# Nanobody mutations against adenosylmethionine decarboxylase

The target is adenosylmethionine decarboxylase from Gammaproteobacteria: MSTRSSNRRHAALAGRHLLIECFGGHADLDAETLESLLRASAAAGGATVLSCHLHGFGAGRGVTGVALLAESHITVHTWPERGYAAFDVFMCGNCEARQAATIIEQAVPGATVDIHAVDRPRSGDRP

The starting nanobody, numbered sequentially along the chain: QVQLVESGGGLVQPGRSLRLSCAASGYNLQYFEVAWYRQAPGKQRELVASINYDGSTNYADSVKGRFTISRDNGKNTVYLQMNSLKPEDTAVYYCNVIGGEYWGQGTQVTVSS

Modelled complex:
């Protein structure tokens, strides 16, 4: 409809990257449980999972992993010894990245969750 | 670790029904795949039924048509409805998230005349 919206549509379709800090029970989830969580989160964001790859470092030593999406990715790394899990949700502008983050938050109701959002490319910091 | 508590087992006659319950605290089960397992004496633990976050279910061939897994997200509880019980269903029943390493005490189901 609008010709000026094509440039704004590109900026509005920029990917959204949510950096998610979790203190609590997420840190104690094993690889298979985290895979289920990543798949549920991707679905809530309207994303299509292509594959998941997670590696557990052994009992009590954490997990690292990724859900590869047609729309980008969701990653996780846990440090059970610190009670800390880091997720990131990176999705194209047509997806609902915040809904994916909501699933991660809601999965462990007692956890403290802090979320920082970054648009990519960043509209204010173009080189 | 996800910790789940099983209940609802008992002694029943063949052909009767029981409903088992699986409850959690601290984890919202609706976002995980949850399964019921059973273990008879001297046998390996076997998967009986599972329910995924999207509501899809799977059943062992030995229980299809007789058992139904379901979830009540408001109560954070997964159920196993067991109809037309047979002596071979006698076992300790456990619930767990798929891949979970922690096992509860389970709930005993005994089917005998």
């Amino acid at each position: 409809m609008s010709t000026r919206s094509s440039n704004r549509r590109h900026a509005a379709l920029a990917g959204r990257h949510l950096l998610i800090e979790c203190f609590g029970g997420h840190a104690d989830l094993d690889a298979e449980t985290l895979e289920s969580l990543l798949r549920a989160s991707a679905a809530a964001g309207g994303a299509t999972v292509l594959s998941c790859h997670l590696h557990g470092f052994g009992a009590g030593r954490g997990v690292t992993g990724v859900a590869l999406l047609a729309e980008s990715h969701i990653t996780v790394h846990t440090w059970p010894e610190r009670g800390y899990a880091a997720f990131d949700v990176f999705m194209c502008g047509n997806c609902e990245a915040r809904q994916a983050a909501t699933i991660i938050e809601q999965a462990v109701p007692g956890a403290t969750v802090d979320i920082h959002a970054v648009d990519r490319p960043r509209s204010g910091d173009r080189p | 670790q996800v910790q789940l508590v099983e209940s609802g087992g008992g002694l029943v006659q063949p052909g009767r029904s029981l409903r088992l319950s699986c409850a959690a605290s601290g984890y919202n089960l609706q976002y995980f795949e949850v399964a019921w397992y059973r273990q008879a004496p001297g046998k390996q633990r076997e998967l009986v039924a599972s329910i995924n976050y999207d509501g899809s279910t799977n059943y062992a061939d030995s229980v299809k048509g007789r058992f139904t897994i379901s979830r009540d997200n408001g109560k954070n509880t997964v159920y196993l409805q067991m109809n037309s019980l047979k002596p071979e269903d006698t076992a300790v029943y456990y619930c767990n998230v798929i891949g979970g390493e922690y096992w509860g005490q389970g709930t005993q189901v005994t089917v005998s005349s």

All structures and outcomes here are computed predictions, untested by experiment.

## F32->K + G100->S

What is the predicted effect of F32->K + G100->S on binding?

Result: Reduced binding. The starting design remains the baseline. Its F32, in CDR1, rests against target L29, T33 and A107, while G100 in CDR3 grazes target D30. The variant has no reliable docked position. A charged lysine may suit that largely nonpolar patch poorly, though the serine could also contribute.

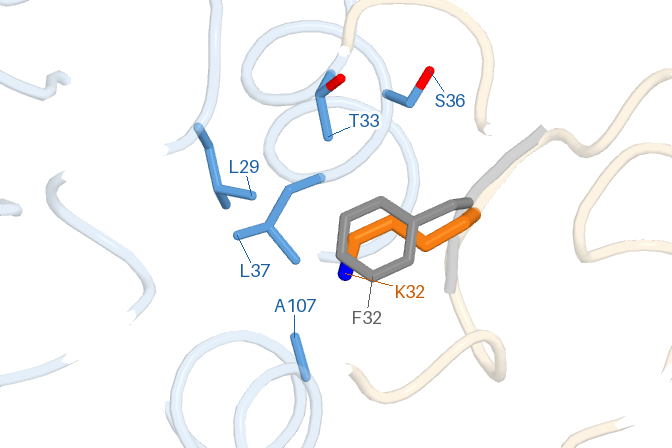
F32->K overlaid on the earlier pose near target L29, T33 and A107, with the old side chain gray, the new one orange and target residues blue. Only one of the repeated predictions is pictured each time, with dashes for its possible hydrogen bonds; only those that persist from model to model count as bonds in the text.

## Y31->T + Y53->S

Is the Y31->T + Y53->S variant predicted to be a stronger binder?

Result: No, weaker, so the baseline stays. Binder Y31 in CDR1 covers target I103, Q106 and A107 and hydrogen-bonds to Q106. Binder Y53 in CDR2 lies against target R39 and A40. With both rings replaced by small side chains, the variant cannot be placed with confidence, plausibly because too much contact surface is gone.

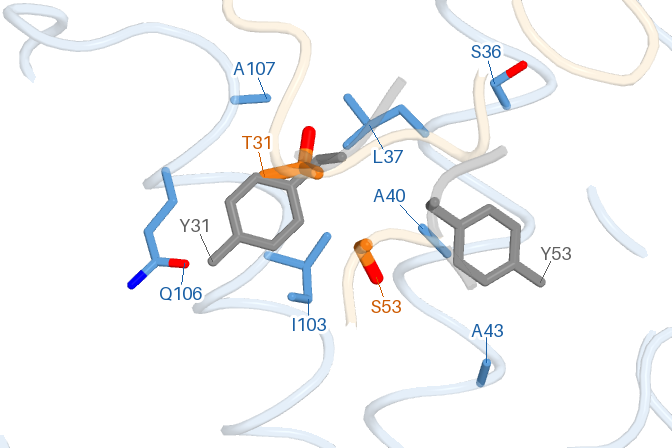
Y31->T + Y53->S near target A40, I103, Q106 and A107.

## I98->G

Should we expect the I98->G variant to bind worse than the baseline?

Result: No, it should bind better, and it becomes the baseline. In CDR3, I98 only brushes target E32 and T33, and glycine brushes these and S36. The larger changes lie elsewhere: the backbones of binder E33, V97 and E101 gain hydrogen bonds to target S36, T33 and D30 respectively, while binder Y27 loses its hold on target G25. Removing the branched side chain probably lets the main chain settle against the target.

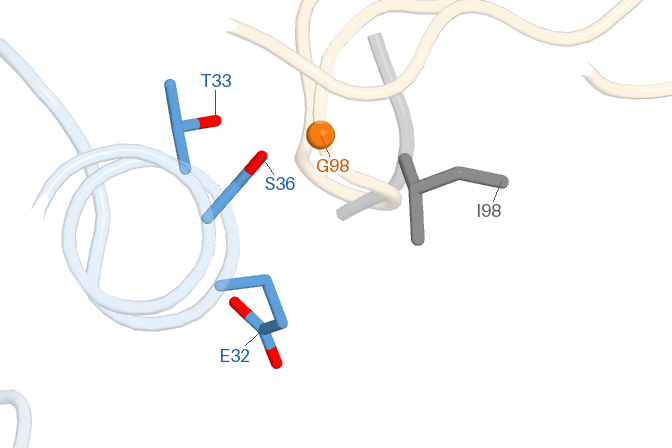
I98->G beside target E32, T33 and S36.

## Y53->N + E101->R

With Y53->N + E101->R, would the modelled complex be more or less stable?

Result: Much less stable, and the baseline is unchanged. Binder Y53 lies on target R39, A40 and A43. E101 in CDR3 bonds through its backbone to target D30, although their negative charges sit close together. Arginine would seem to relieve that repulsion, yet no trustworthy pose emerges, and the two mutations cannot be judged separately.

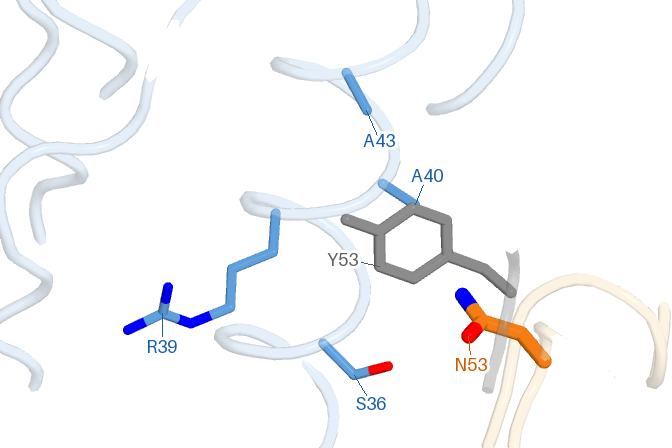
Y53->N beside target S36, R39, A40 and A43.

## Y27->T + F32->Y

Is predicted binding better after Y27->T + F32->Y, or not?

Result: It is far worse, so neither is kept. In the baseline's CDR1, Y27 lightly touches target A107, V108 and P109, and F32 sits on target T33 and A107. The variant finds no dependable binding position. The added hydroxyl at 32 may be hard to bury, or the loop may need its ring at 27.

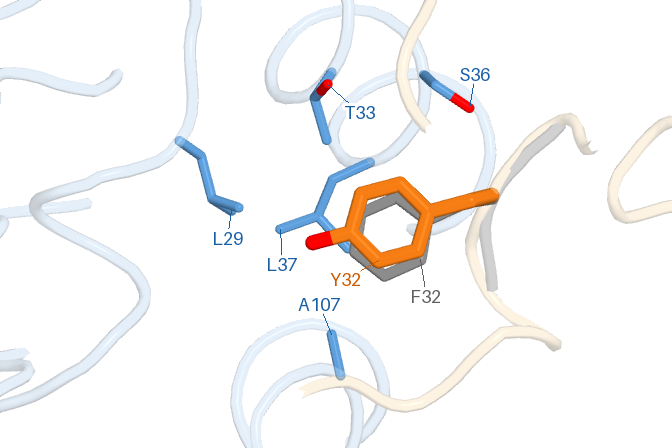
F32->Y overlaid on the earlier pose, near target T33, L37 and A107.

## E33->H + G100->Y

How would you summarise the computed effect of E33->H + G100->Y?

Result: Greatly reduced binding, and the baseline stands. Binder E33 in CDR1 bonds to target S36 through its backbone, while G100 skims target D30, E32 and T33. With rings at both positions, the variant's placement is uncertain. Crowding is a possible cause, but there are no dependable new contacts to confirm it.

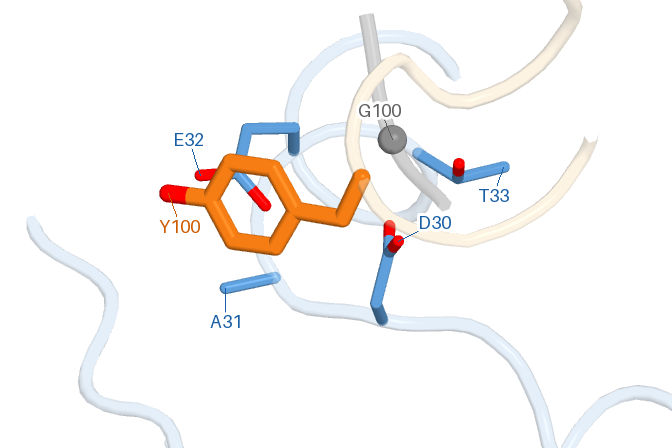
G100->Y overlaid on the earlier pose, near target D30, E32 and T33.

## F32->L + E101->R

Does F32->L + E101->R make a stronger binder in the prediction?

Result: Yes, stronger, and both enter the baseline. Binder L32 keeps phenylalanine's contacts with target T33 and A107 and adds L37. R101 replaces an acid near target D30 with a positive side chain that forms a salt bridge to target D28. Binder N52 gains a hydrogen bond to target S36, while binder N28 and V97 lose theirs to target Q106 and T33. Both mutations make chemical sense, but this variant cannot divide the credit.

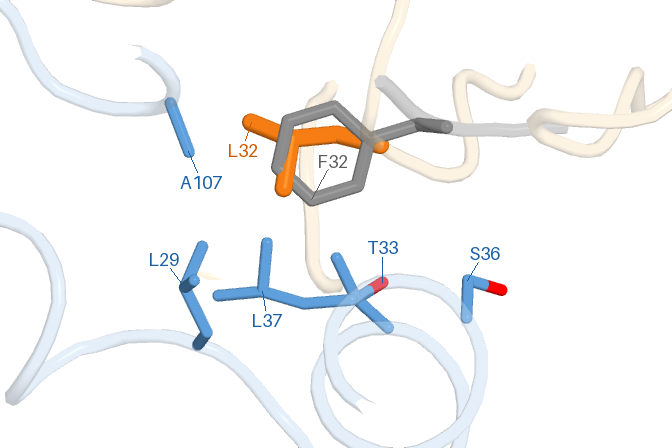
F32->L among target L29, T33, L37 and A107.

## N28->S

Is the N28->S variant expected to bind worse than the baseline?

Result: Yes, worse, so N28 stays. This CDR1 residue pairs backbone to backbone with target A107 and touches A107 and P109, where a target helix gives way to a loop. Serine preserves the backbone bond but loses P109, suggesting that it is too short to fill the site.

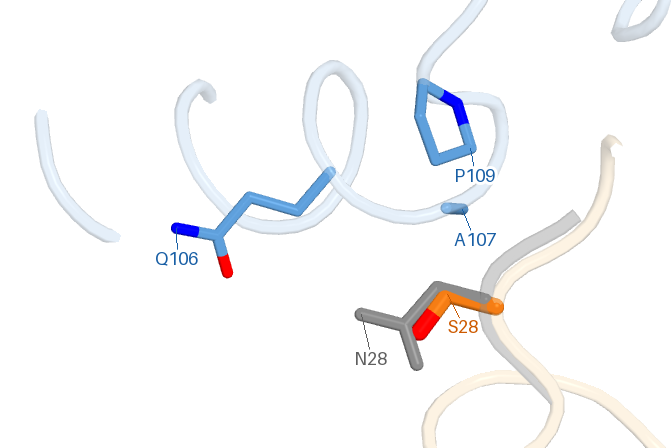
N28->S beside target Q106, A107 and P109.

## N28->Y + N52->S

If N28->Y + N52->S went into the binder, how would the complex's predicted stability change?

Result: It would be far less stable, and the baseline holds. Binder N28 sits against target A107 and P109, and N52 in CDR2 hydrogen-bonds to target S36. No convincing pose is found for the variant. Tyrosine may be too bulky at 28, or serine too short at 52.

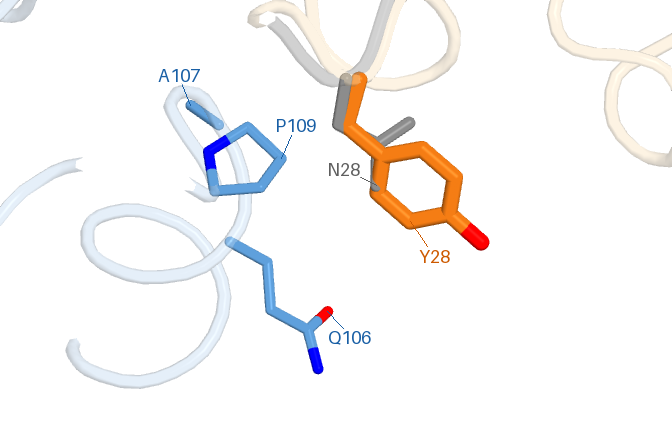
N28->Y near target Q106, A107 and P109.

## L32->M

Does modelled binding improve after L32->M?

Result: No, it is much worse, and L32 stays. Methionine still meets target T33 and A107 but loses L37, while binder N28 regains its bond to the target Q106 backbone. Both side chains are hydrophobic, so shape probably matters: branched leucine may fit better than flexible, unbranched methionine.

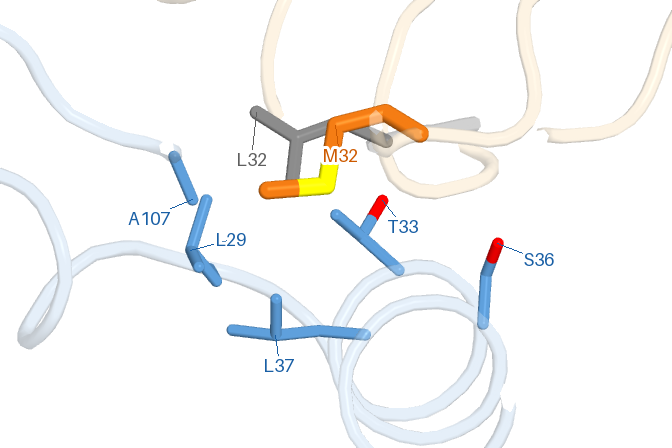
L32->M among target T33, L37 and A107.

## E33->L

What does E33->L do to predicted binding?

Result: Binding is enhanced, and L33 joins the baseline. The binder's glutamate makes only glancing contact with target E32, T33 and S36, whereas leucine settles against target E32. The gain likely comes from removing a negative charge beside an acidic residue and offering a nonpolar surface to that residue's carbon chain.

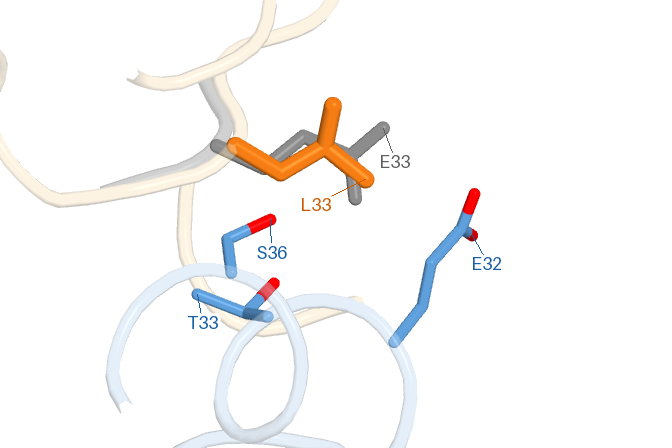
E33->L beside target E32, T33 and S36.

## N28->F

Is the N28->F variant a stronger binder, as computed?

Result: No, weaker, and it is set aside. Phenylalanine keeps the backbone bond and packing with target A107 and adds contact with target Q106 and P109. These extra contacts do not explain the decline. Since serine also falls short, the site may favor asparagine's particular size and polarity.

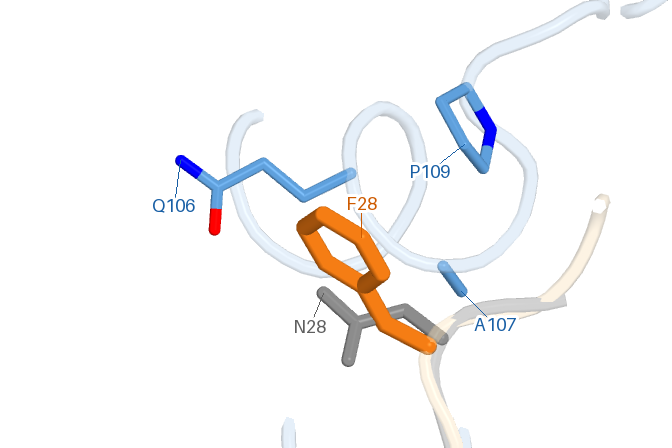
N28->F beside target Q106, A107 and P109.

## Y31->K + G98->S

Should Y31->K + G98->S be expected to weaken binding?

Result: Yes, by a wide margin, so the baseline stays. Binder K31 touches target I103 and A107 but gives up tyrosine's contact with A40 and Q106, including the hydrogen bond. Binder S98 still bonds to target T33 and D30, but glycine's backbone pairing with D30 is gone. Binder Y27 loses target G25, and binder Y102 its bond to target D28, though binder L32 picks up target A107. Both loops seem disturbed, and either mutation could be responsible.

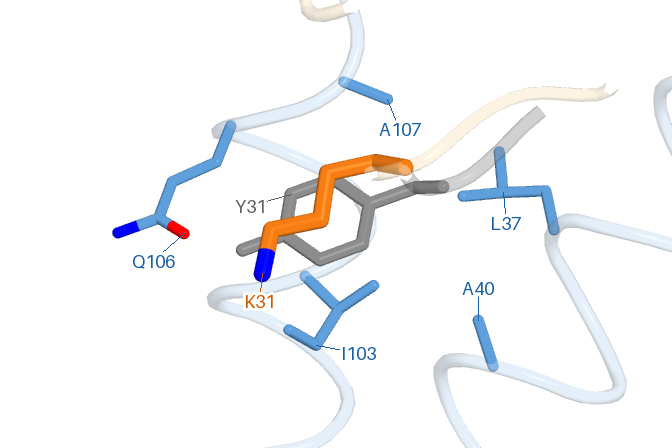
Y31->K near target A40, I103, Q106 and A107.

## N28->L + L33->T

Would N28->L + L33->T make the predicted complex more or less stable?

Result: Less stable, and neither is carried forward. Binder L28 retains the backbone bond to target A107 and adds contact with Q106. The binder's new threonine touches target E32 and T33 and hydrogen-bonds to target S36. However, binder N52 loses its own bond to S36, binder G99 loses its bond to target D30, and binder Y31 slips off target Q106. The local gains apparently come at the expense of established contacts.

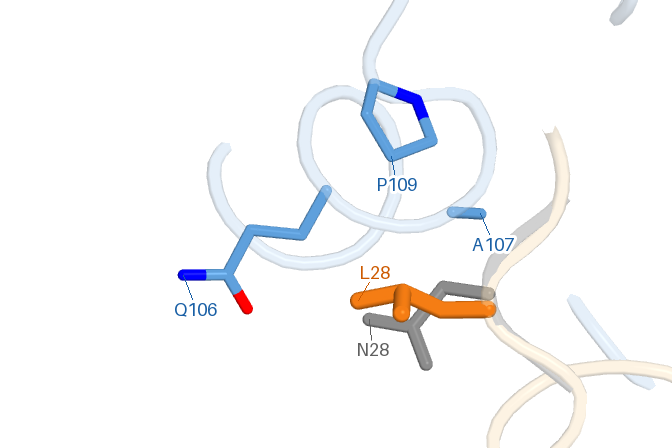
N28->L beside target Q106, A107 and P109.

## N52->Y + G99->N

Is computed binding better after N52->Y + G99->N, or not?

Result: It is about the same, so the baseline is retained. Binder Y52 trades asparagine's hydrogen bond to target S36 for packing against S36 and R39, and the backbones of binder Y31 and Y53 now bond to S36. In CDR3, N99 loses glycine's backbone bond to target D30 and only grazes target D28. Gains and losses may roughly cancel.

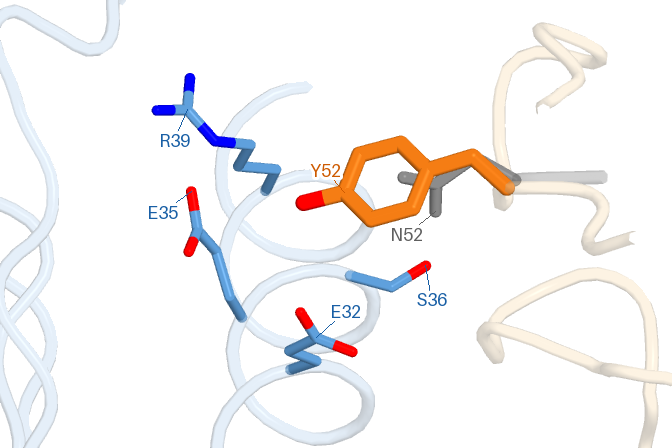
N52->Y near target E35, S36 and R39.

## L32->F

How would you sum up the predicted consequence of L32->F?

Result: Sharply reduced binding, so leucine stays. The restored phenylalanine touches target A107 as well as T33 and L37, but binder Y27 loses target G25, and binder G98 loses its backbone pairing with target D30. The larger ring may push neighboring parts of the binder out of position. This single reversal suggests that leucine matters in its own right.

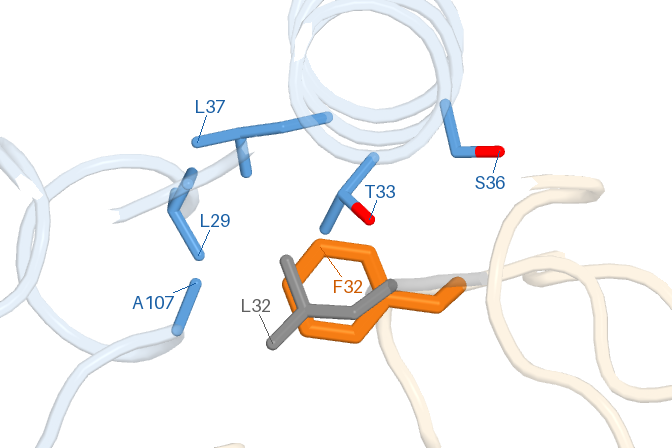
L32->F among target T33, L37 and A107.

## Y53->N + G100->N

Is the Y53->N + G100->N variant predicted to bind more strongly?

Result: Yes, and it becomes the baseline. Binder N53 gives up tyrosine's packing on target R39 and A40, stays against S36 and hydrogen-bonds to its backbone. Binder N100 just reaches target D28, where glycine had no consistent contact.

Elsewhere, binder G26 pairs backbones with target G110, binder L32 takes over from Y27 against target L29, and binder R101 bonds to the target P80 backbone. R101 loses packing on target D28 but keeps the salt bridge, and binder G99 loses its bond to target D30. The binder appears to shift slightly, and neither mutation can take sole credit. Y53->N and E101->R fare badly together earlier yet coexist here, so their surroundings likely matter.

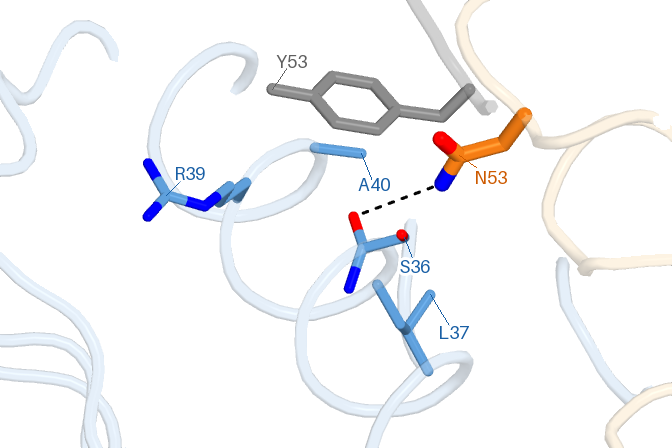
Y53->N beside target S36, R39 and A40.

## The overall best design

The best design carries F32->L + E33->L + Y53->N + I98->G + G100->N + E101->R. It is predicted to bind far better than the start, with a confidently modelled interface.

Its sequence is: QVQLVESGGGLVQPGRSLRLSCAASGYNLQYLLVAWYRQAPGKQRELVASINNDGSTNYADSVKGRFTISRDNGKNTVYLQMNSLKPEDTAVYYCNVGGNRYWGQGTQVTVSS

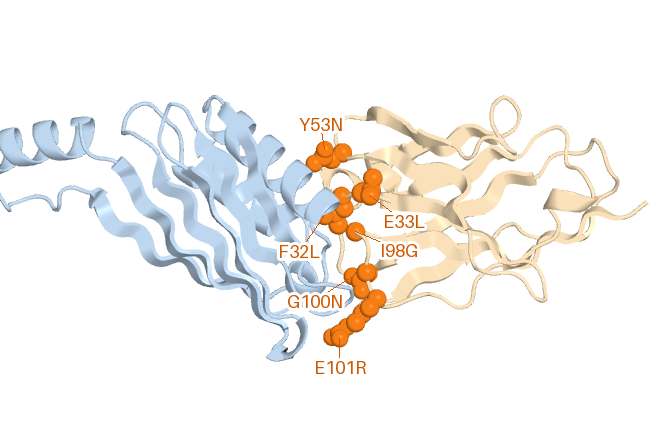
The whole final complex, with the target pale blue, the binder pale orange and side chains that differ from the start as orange spheres.

## What this target wants

The predictions favor a closely fitted CDR1. Binder Y31 spreads its ring over target I103, Q106 and A107, and binder Y27 holds target G25 and V108, although both are only replaced alongside other mutations. Binder N28, bonded to the backbone of target Q106 and A107, outperforms every replacement tried. Binder position 32 prefers leucine against target L29 and T33, and position 33 prefers leucine to glutamate beside target E32.

In CDR2, asparagines at 52 and 53 supply hydrogen bonds to target S36, though tyrosine at 52 is tolerated in one paired variant. In CDR3, the favored arrangement is glycine at 98, whose backbone pairs with target D30, and arginine at 101 opposite target D28, which binder Y102 also covers. The contribution of binder N100 remains uncertain.

The predictions argue against acidic side chains facing the target's acidic D28, D30 and E32 stretch, isoleucine's bulk at binder position 98, and methionine or rings at binder position 32. They also discourage enlarging a side chain merely to add contact, since phenylalanine at binder position 28 or 32 touches more of the target yet is expected to bind worse.